User: The site I'm looking at poses a mixed problem: a greasy patch built around a tryptophan, with arginines and acidic residues close by. A binder has to bury oil and pair charges side by side. The target is a homeobox domain-containing protein from Adineta ricciae, and the binder is an 82-residue minibinder.
Target sequence: MIDNIQYWNYLARCASALKQVEHRLTNEQIIYLNQYYTVKKTPSVSEIQLICAKFNMKGIWWLVDIEYWFCGRRLAEEEIQQRRRLAKKAAA
Starting binder: DEEEEEEELLISMLSGDPRVQAAAERMLQKLKDFKSMIKFRFAAGEISEEEYEALREELRQSRKGFRKYLREAIRELRRRAA

The predicted pose of the binder on its target:
Amino acid sequence: MIDNIQYWNYLARCASALKQVEHRLTNEQIIYLNQYYTVKKTPSVSEIQLICAKFNMKGIWWLVDIEYWFCGRRLAEEEIQQRRRLAKKAAA
Amino acid sequence: DEEEEEEELLISMLSGDPRVQAAAERMLQKLKDFKSMIKFRFAAGEISEEEYEALREELRQSRKGFRKYLREAIRELRRRAA
Repeated sequence: MIDNIQYWNYLARCASALKQVEHRLTNEQIIYLNQYYTVKKTPSVSEIQLICAKFNMKGIWWLVDIEYWFCGRRLAEEEIQQRRRLAKKAAA
Repeated sequence: DEEEEEEELLISMLSGDPRVQAAAERMLQKLKDFKSMIKFRFAAGEISEEEYEALREELRQSRKGFRKYLREAIRELRRRAA
């Protein structure tokens, strides 16, 4: 039960972080992240470090922010797919 | 964790400035999430022991800077209240 609450809180942070992180990025950086996402939805730590280096961003604060972005992006995609599945079920 | 308890105590002392306190709470949560992330990726074999130790050291330095930031914010809050 406590683990489930901690997990839900983490997911909530990722979901809210998507827009919060994008507010601190340029449009070019957001385009880059979305293009990266089409290639690899879950980058490794070293891949996130390379993205941060490309953006001239240093420190663990940005590593966490980029990690949050990818997690939030996956959650948004999963939520859209879930809505479509439920809509099909209701129509059937 | 004694460092996390200290950081939580310091943040509680910022209740006089809710905007700063909320920002500090978000920063602490990022440190916690970073710690969890590198631990899980190391356990999964996604980062080497050398990479893990380097990231742990970076975390340690960031926590020191964070506590310094918190103490400075508390001092400024008390100065304004006087």
What holds the starting design in place?

Expert: Mostly its helix 2. There the binder's Leu31 and Phe34 cover the target's Ile60, Trp61, Leu63 and Val64. Lys30 pairs with the target's Asp65, Asp33 with Arg13, and Arg41 with Glu67. Helix 3 adds lighter contacts through Leu55, Glu58 and Ser62. Structures and binding changes here are all computed predictions; nothing has been measured.

User: Take a candidate with Leu31Tyr and Asp33Arg in helix 2, plus Glu51Asp in helix 3. Could these substitutions cost the binder some of its grip on the target?

Expert: Yes, the grip is predicted to loosen, and by a lot. Leu31 covered Ile60 and Trp61, Asp33 paired with the target's Arg13 and hydrogen-bonded to Tyr68, and Glu51 only grazed Ser46. The model finds no trustworthy placement for the new version, so its contacts can't be read. One likely factor is that Arg33 would set positive charge against Arg13, but the three changes are not separated. The starting design remains the running best.

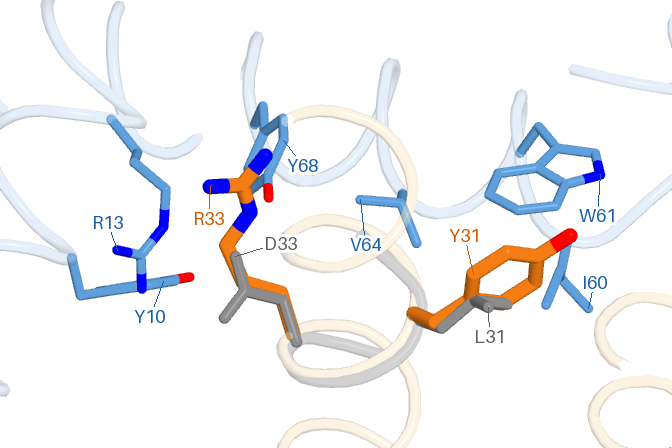
Leu31Tyr and Asp33Arg laid onto the earlier pose, old side chains gray, new ones orange, and target residues including Arg13, Trp61 and Tyr68 blue. Here and below, any dashes link polar atoms that lie close in one sampled model; the description keeps to bonds found in a majority of the models.

User: True or false: compared with the running best, Gln29Tyr, Met37Lys and Arg41Gly, all in helix 2, change binding to the target very little.

Expert: False; binding is predicted to deteriorate badly. Gln29 rested against the target's Arg13, and Met37 against Glu67. Arg41 did more: a salt bridge with Glu67, a hydrogen bond to the backbone of Pro43, and packing on Val45. Again the predicted pose is too uncertain to show what replaces them. Glycine has no side chain to do Arg41's work, which may explain part of the loss. The running best is unchanged.

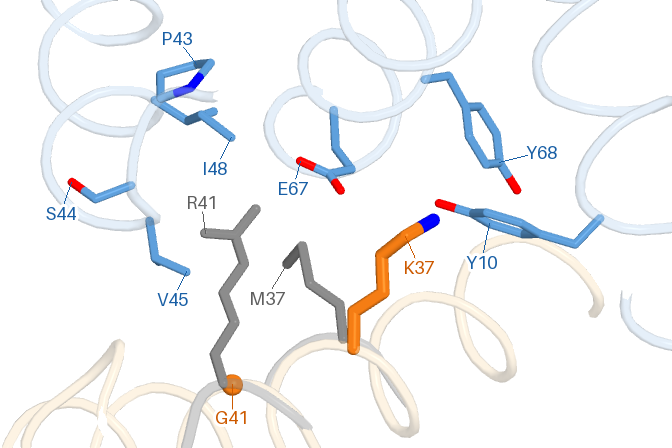
Met37Lys and Arg41Gly laid onto the earlier pose, near the target's Pro43, Val45 and Glu67.

User: If Lys30Tyr in helix 2 were made with Leu55Val and Leu59Tyr in helix 3, would binding to the target suffer?

Expert: Yes, binding would be expected to suffer greatly. Tyr30 still covers Trp61 and Val64, and gains hydrogen bonds to the target's Arg24 and Asp65, but Lys30's salt bridge with Asp65 is gone. Val55 only brushes Val45, which Leu55 had packed against, and Tyr59 finds no lasting contact. Arg41 also comes away from Val45. New contacts from Ser36, Phe40 and Glu51 don't make up for this. Losing a charge pair and trimming a greasy side chain may both matter; the trio can't say which dominates. This candidate is dropped.

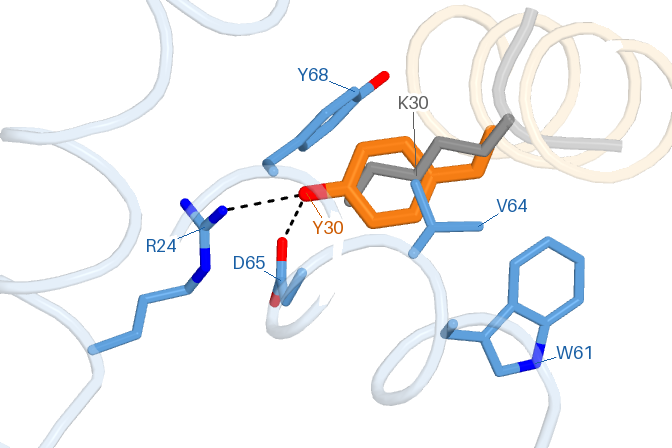
Lys30Tyr beside the target's Arg24, Trp61, Val64, Asp65 and Tyr68.

User: Now a single, conservative substitution in helix 2: Asp33Glu. Could it cost the binder some of its grip?

Expert: Yes, the predicted grip loosens sharply. Asp33 pairs with the target's Arg13, hydrogen-bonds to Tyr68 and packs on Tyr10. Glutamate keeps the negative charge but is longer, and the model no longer settles on a dependable pose. The inference is that size matters here as well as charge. Asp33 stays in the running best.

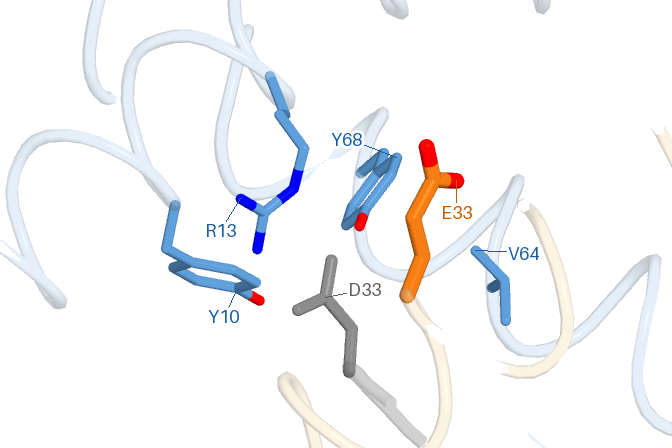
Asp33Glu beside the target's Tyr10, Arg13, Val64 and Tyr68.

User: True or false: Asp17Ser, in a binder loop, changes binding very little compared with the running best.

Expert: True, as far as the prediction goes. Neither Asp17 nor Ser17 makes any lasting contact with the target, so losing the charge has little to disturb at the interface. With no gain to show, the substitution isn't carried forward.

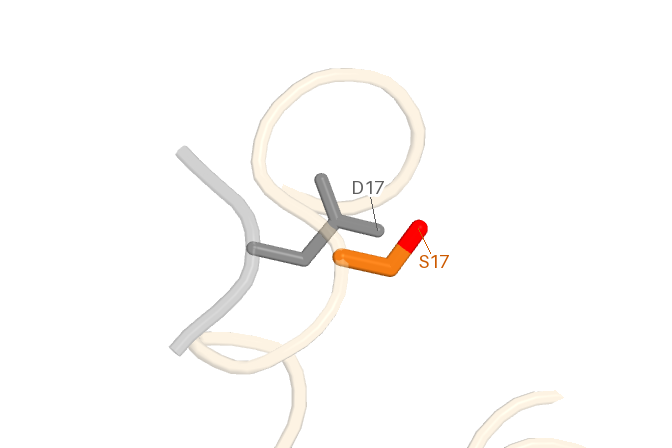
Asp17Ser, with no target residue close enough to be drawn.

User: If Gln29Glu, Leu31Met and Phe34Leu were made together in helix 2, would binding suffer?

Expert: Yes, the model expects it to suffer heavily. Glu29 loses the contact Gln29 had with the target's Arg13, despite its opposite charge. Met31 keeps Trp61 but gives up Ile60. Leu34 still meets Ile60 and Val64 and now reaches Trp61, but it loses Leu63. Ser62 shifts from Ile60 to Trp61. Swapping the phenylalanine ring for a smaller side chain may leave the greasy patch less well filled, though the three effects are entangled. The running best stands.

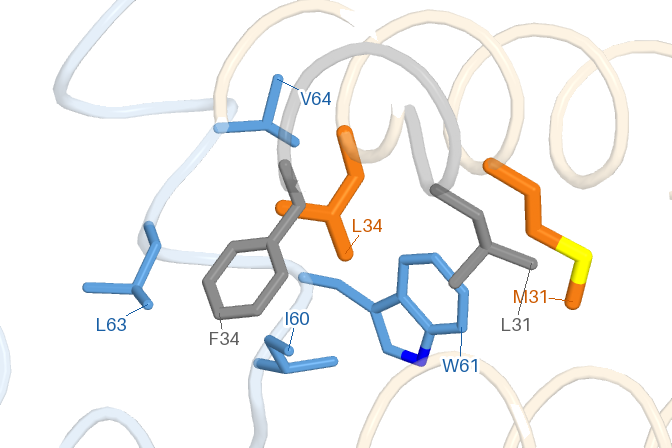
Leu31Met and Phe34Leu against the target's Ile60, Trp61, Leu63 and Val64.

User: Next, Lys30Asp and Arg41Glu in helix 2, with Leu55Ile in helix 3. Could that candidate cost the binder some grip?

Expert: Yes, a large loss of grip is predicted. Lys30 and Arg41 form salt bridges with the target's Asp65 and Glu67, while Leu55 packs on Val45. No believable pose emerges for the new version. Both charge reversals would put acid near acid, a plausible source of repulsion, but the share due to Ile55 is unknown. Nothing is carried forward.

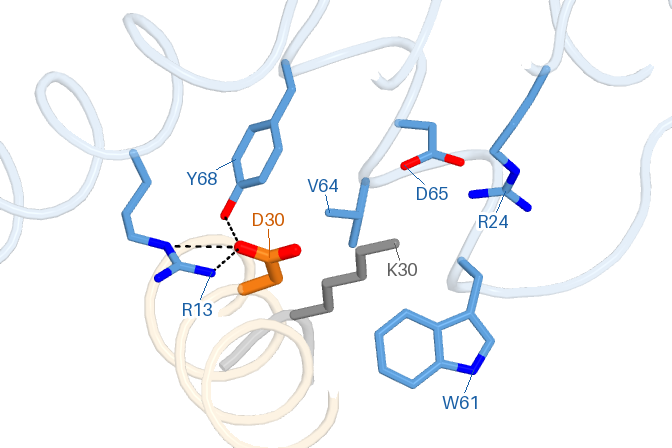
Lys30Asp near the target's Arg13, Arg24, Trp61, Val64, Asp65 and Tyr68.

User: True or false: Leu31Ile, Asp33Arg and Phe34Arg, all in helix 2, change binding very little.

Expert: False; binding is predicted to deteriorate by a wide margin. Leu31 and Phe34 cover the greasy patch, and Asp33 holds the target's Arg13. The modelled complex is again too unsure for new contacts to be trusted. Arg34 would bring charge to oily Ile60, Leu63 and Val64, and Arg33 would face Arg13, so both are suspects, neither proven alone. The running best is kept.

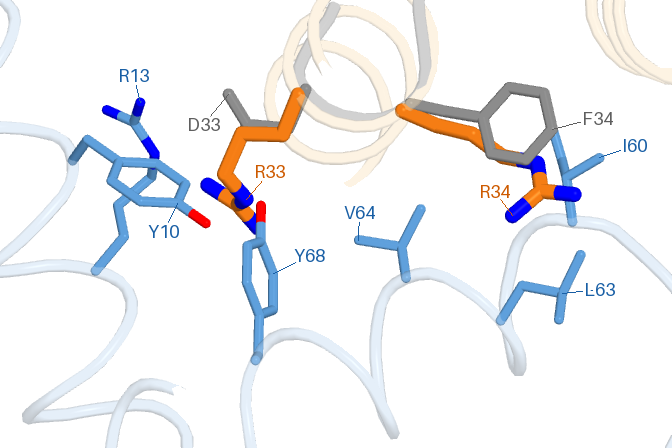
Asp33Arg and Phe34Arg laid onto the earlier pose, near the target's Arg13, Ile60, Leu63, Val64 and Tyr68.

User: If Phe34Asp were made by itself, would binding to the target suffer?

Expert: Yes, it would be expected to suffer severely. Phe34 packs on the target's Ile60, Leu63 and Val64, and with aspartate there the model can't place the binder with any assurance. A small, charged side chain is a poor match for three greasy neighbors, which probably accounts for the loss. Phe34 remains.

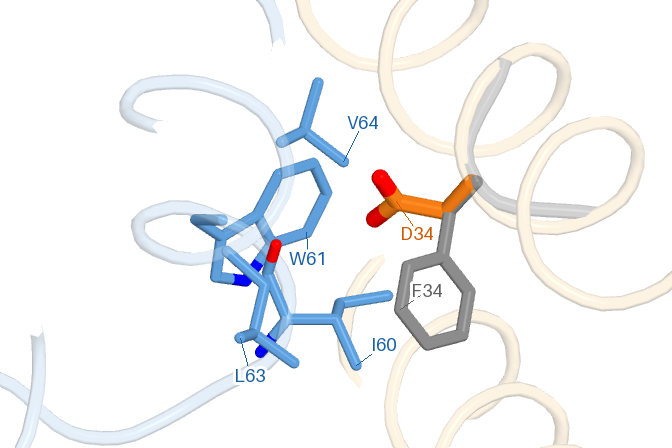
Phe34Asp laid onto the earlier pose, beside the target's Ile60, Trp61, Leu63 and Val64.

User: Lys30Arg keeps the positive charge in helix 2. Could it cost the binder some of its grip?

Expert: Yes, the grip is predicted to loosen, plainly though less drastically than with Phe34Asp. Oddly, Arg30 keeps the salt bridge with the target's Asp65 and the packing on Trp61 and Val64, then adds contact with Tyr68 and a hydrogen bond to Trp61's backbone. Both side chains sit near the like-charged Arg24. The contacts don't explain the drop. Lys30 stays.

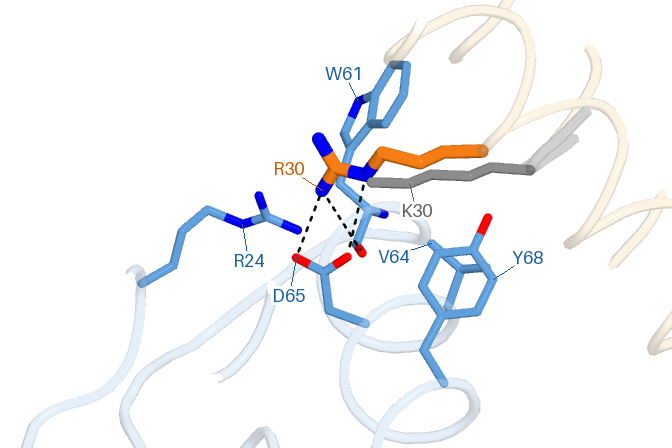
Lys30Arg among the target's Arg24, Trp61, Val64, Asp65 and Tyr68.

User: True or false: Phe40His, further along helix 2, changes binding very little.

Expert: False; binding is predicted to improve. Phe40 has no lasting contact with the target, and His40 only grazes Met1, so the contacts account for little of the gain. Perhaps a more polar ring simply suits a position that buries little. His40 is carried forward into the new running best.

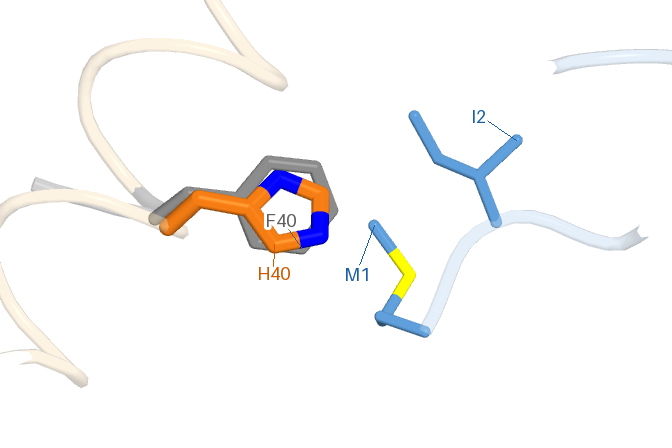
Phe40His near the target's Met1 and Ile2.

User: With His40 in place, if Ser62Gln were made in helix 3, would binding suffer?

Expert: Yes, a large loss is predicted. Gln62 keeps Ser62's packing on the target's Ile60 and even gains a hydrogen bond to Trp61, but Leu55 loses its contact with Val45. The bulkier side chain may disturb how helix 3 sits, though that is only an inference. Ser62 stays in the running best.

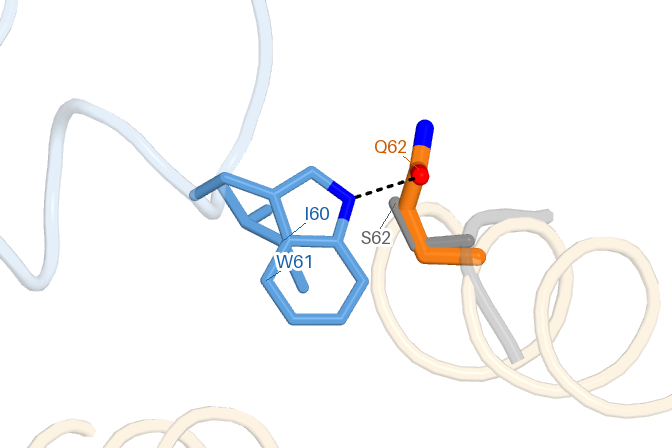
Ser62Gln beside the target's Ile60 and Trp61.

User: Phe34Tyr keeps the aromatic ring and adds a hydroxyl. Could it cost the binder some grip?

Expert: Yes, the predicted grip loosens greatly. Tyr34 touches the same target residues as Phe34 did: Ile60, Leu63 and Val64. The contact list therefore shows no difference, but a polar hydroxyl in greasy surroundings is a likely culprit. Phe34 is retained.

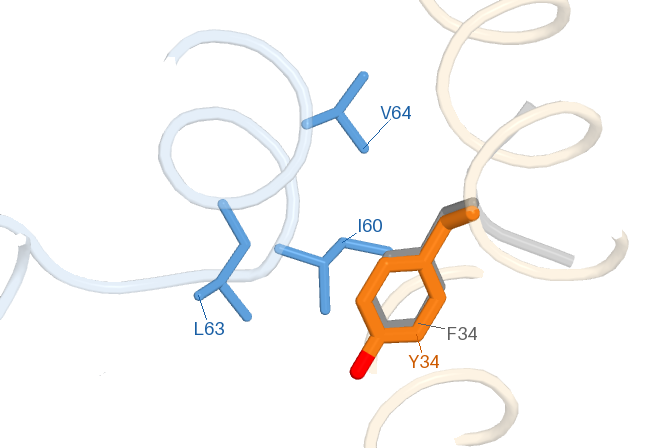
Phe34Tyr against the target's Ile60, Leu63 and Val64.

User: True or false: Glu46Leu, in a binder loop, changes binding very little.

Expert: True, by prediction. Neither Glu46 nor Leu46 has a lasting contact with the target. Arg41 does lose its hydrogen bond to Pro43's backbone, yet the overall result barely moves. The substitution is not adopted.

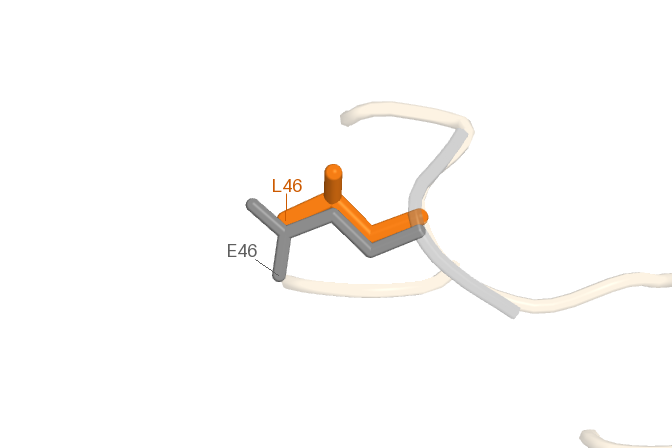
Glu46Leu, with no target residue close enough to be drawn.

User: If Ser36Ile and Ala43Glu in helix 2 were combined with Glu58Phe in helix 3, would binding suffer?

Expert: No, binding would be expected to improve. Ser36 barely met the target's Met1 and Ile2, whereas Ile36 packs on Gln6 and Tyr10. Ala43 had no steady contact; Glu43 packs on Met1 and hydrogen-bonds to the backbone of Met1 and Ile2. Phe58 packs on Ile60, which Glu58 only grazed. Met37 also gains Tyr10 and Val45, while Ile47 lets go of Val45. More greasy cover and new hydrogen bonds plausibly help, but the credit can't be divided. All three join His40 in the running best.

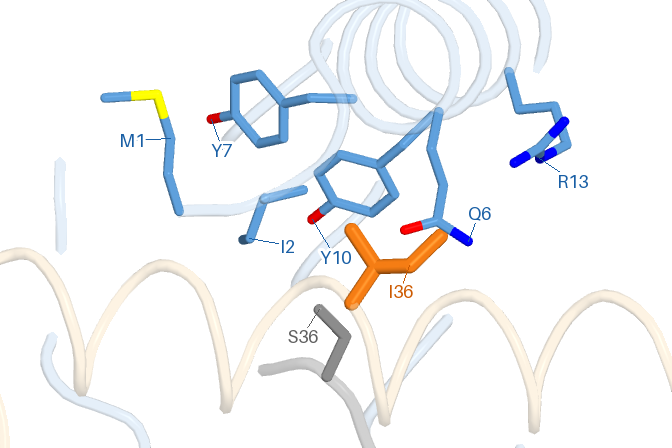
Ser36Ile near the target's Met1, Ile2, Gln6, Tyr7, Tyr10 and Arg13.

User: And Glu72Arg, in helix 3: could it cost the binder some of its grip?

Expert: No, the grip is predicted to stay about as before. Neither Glu72 nor Arg72 keeps any contact with the target, so even a reversed charge has little to act on there. Glu72 is left as it was.

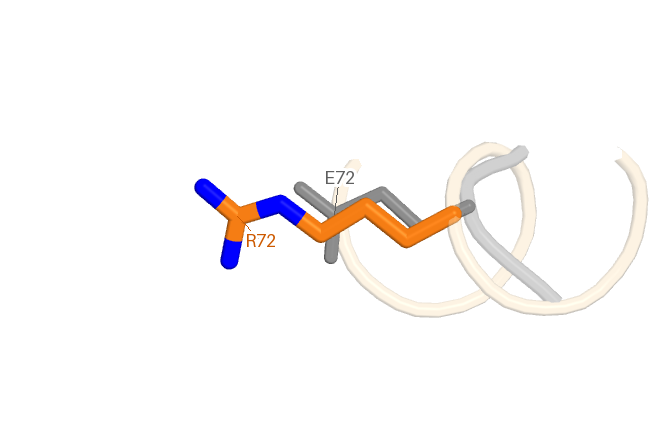
Glu72Arg, with no target residue close enough to be drawn.

User: So which design comes out best overall, and what does this target want from a binder?

Expert: The overall best carries Ser36Ile, Phe40His, Ala43Glu and Glu58Phe, and is predicted to bind far better than the starting design.
Best design: DEEEEEEELLISMLSGDPRVQAAAERMLQKLKDFKIMIKHRFEAGEISEEEYEALREFLRQSRKGFRKYLREAIRELRRRAA

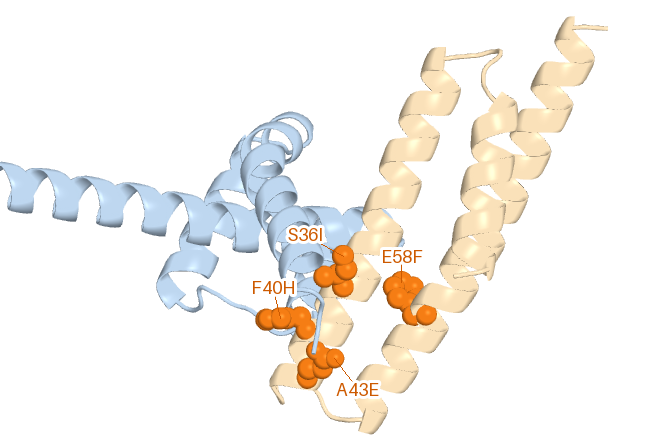
The whole final complex, target pale blue and binder pale orange, with the side chains that differ from the start as orange spheres.

Expert: The predictions favor a helix 2 that alternates oil and charge. Position 34 wants phenylalanine: aspartate and even tyrosine fail there alone, and leucine and arginine fail in combinations. Position 33 wants aspartate, short and negative, facing the target's Arg13 and Tyr68; glutamate alone is much worse. Position 30 favors lysine beside Asp65, with arginine a plain step down for reasons the contacts don't show.

Leu31 and Arg41 look worth keeping, as does Leu55 in helix 3, but their replacements were only tried in groups, so that advice is less certain. Ser62 is best left small. Around the target's first residues and Tyr10, a greasy residue at 36 and a glutamate at 43 look promising, as does an aromatic at 58 over Ile60, though these three were only seen together. Histidine at 40 is favored on its own.

Avoid putting charge against the greasy patch, and be wary of acids facing Asp65 or Glu67 and of arginine facing Arg13. Changes at 17, 46 and 72, away from the interface, offer little to gain.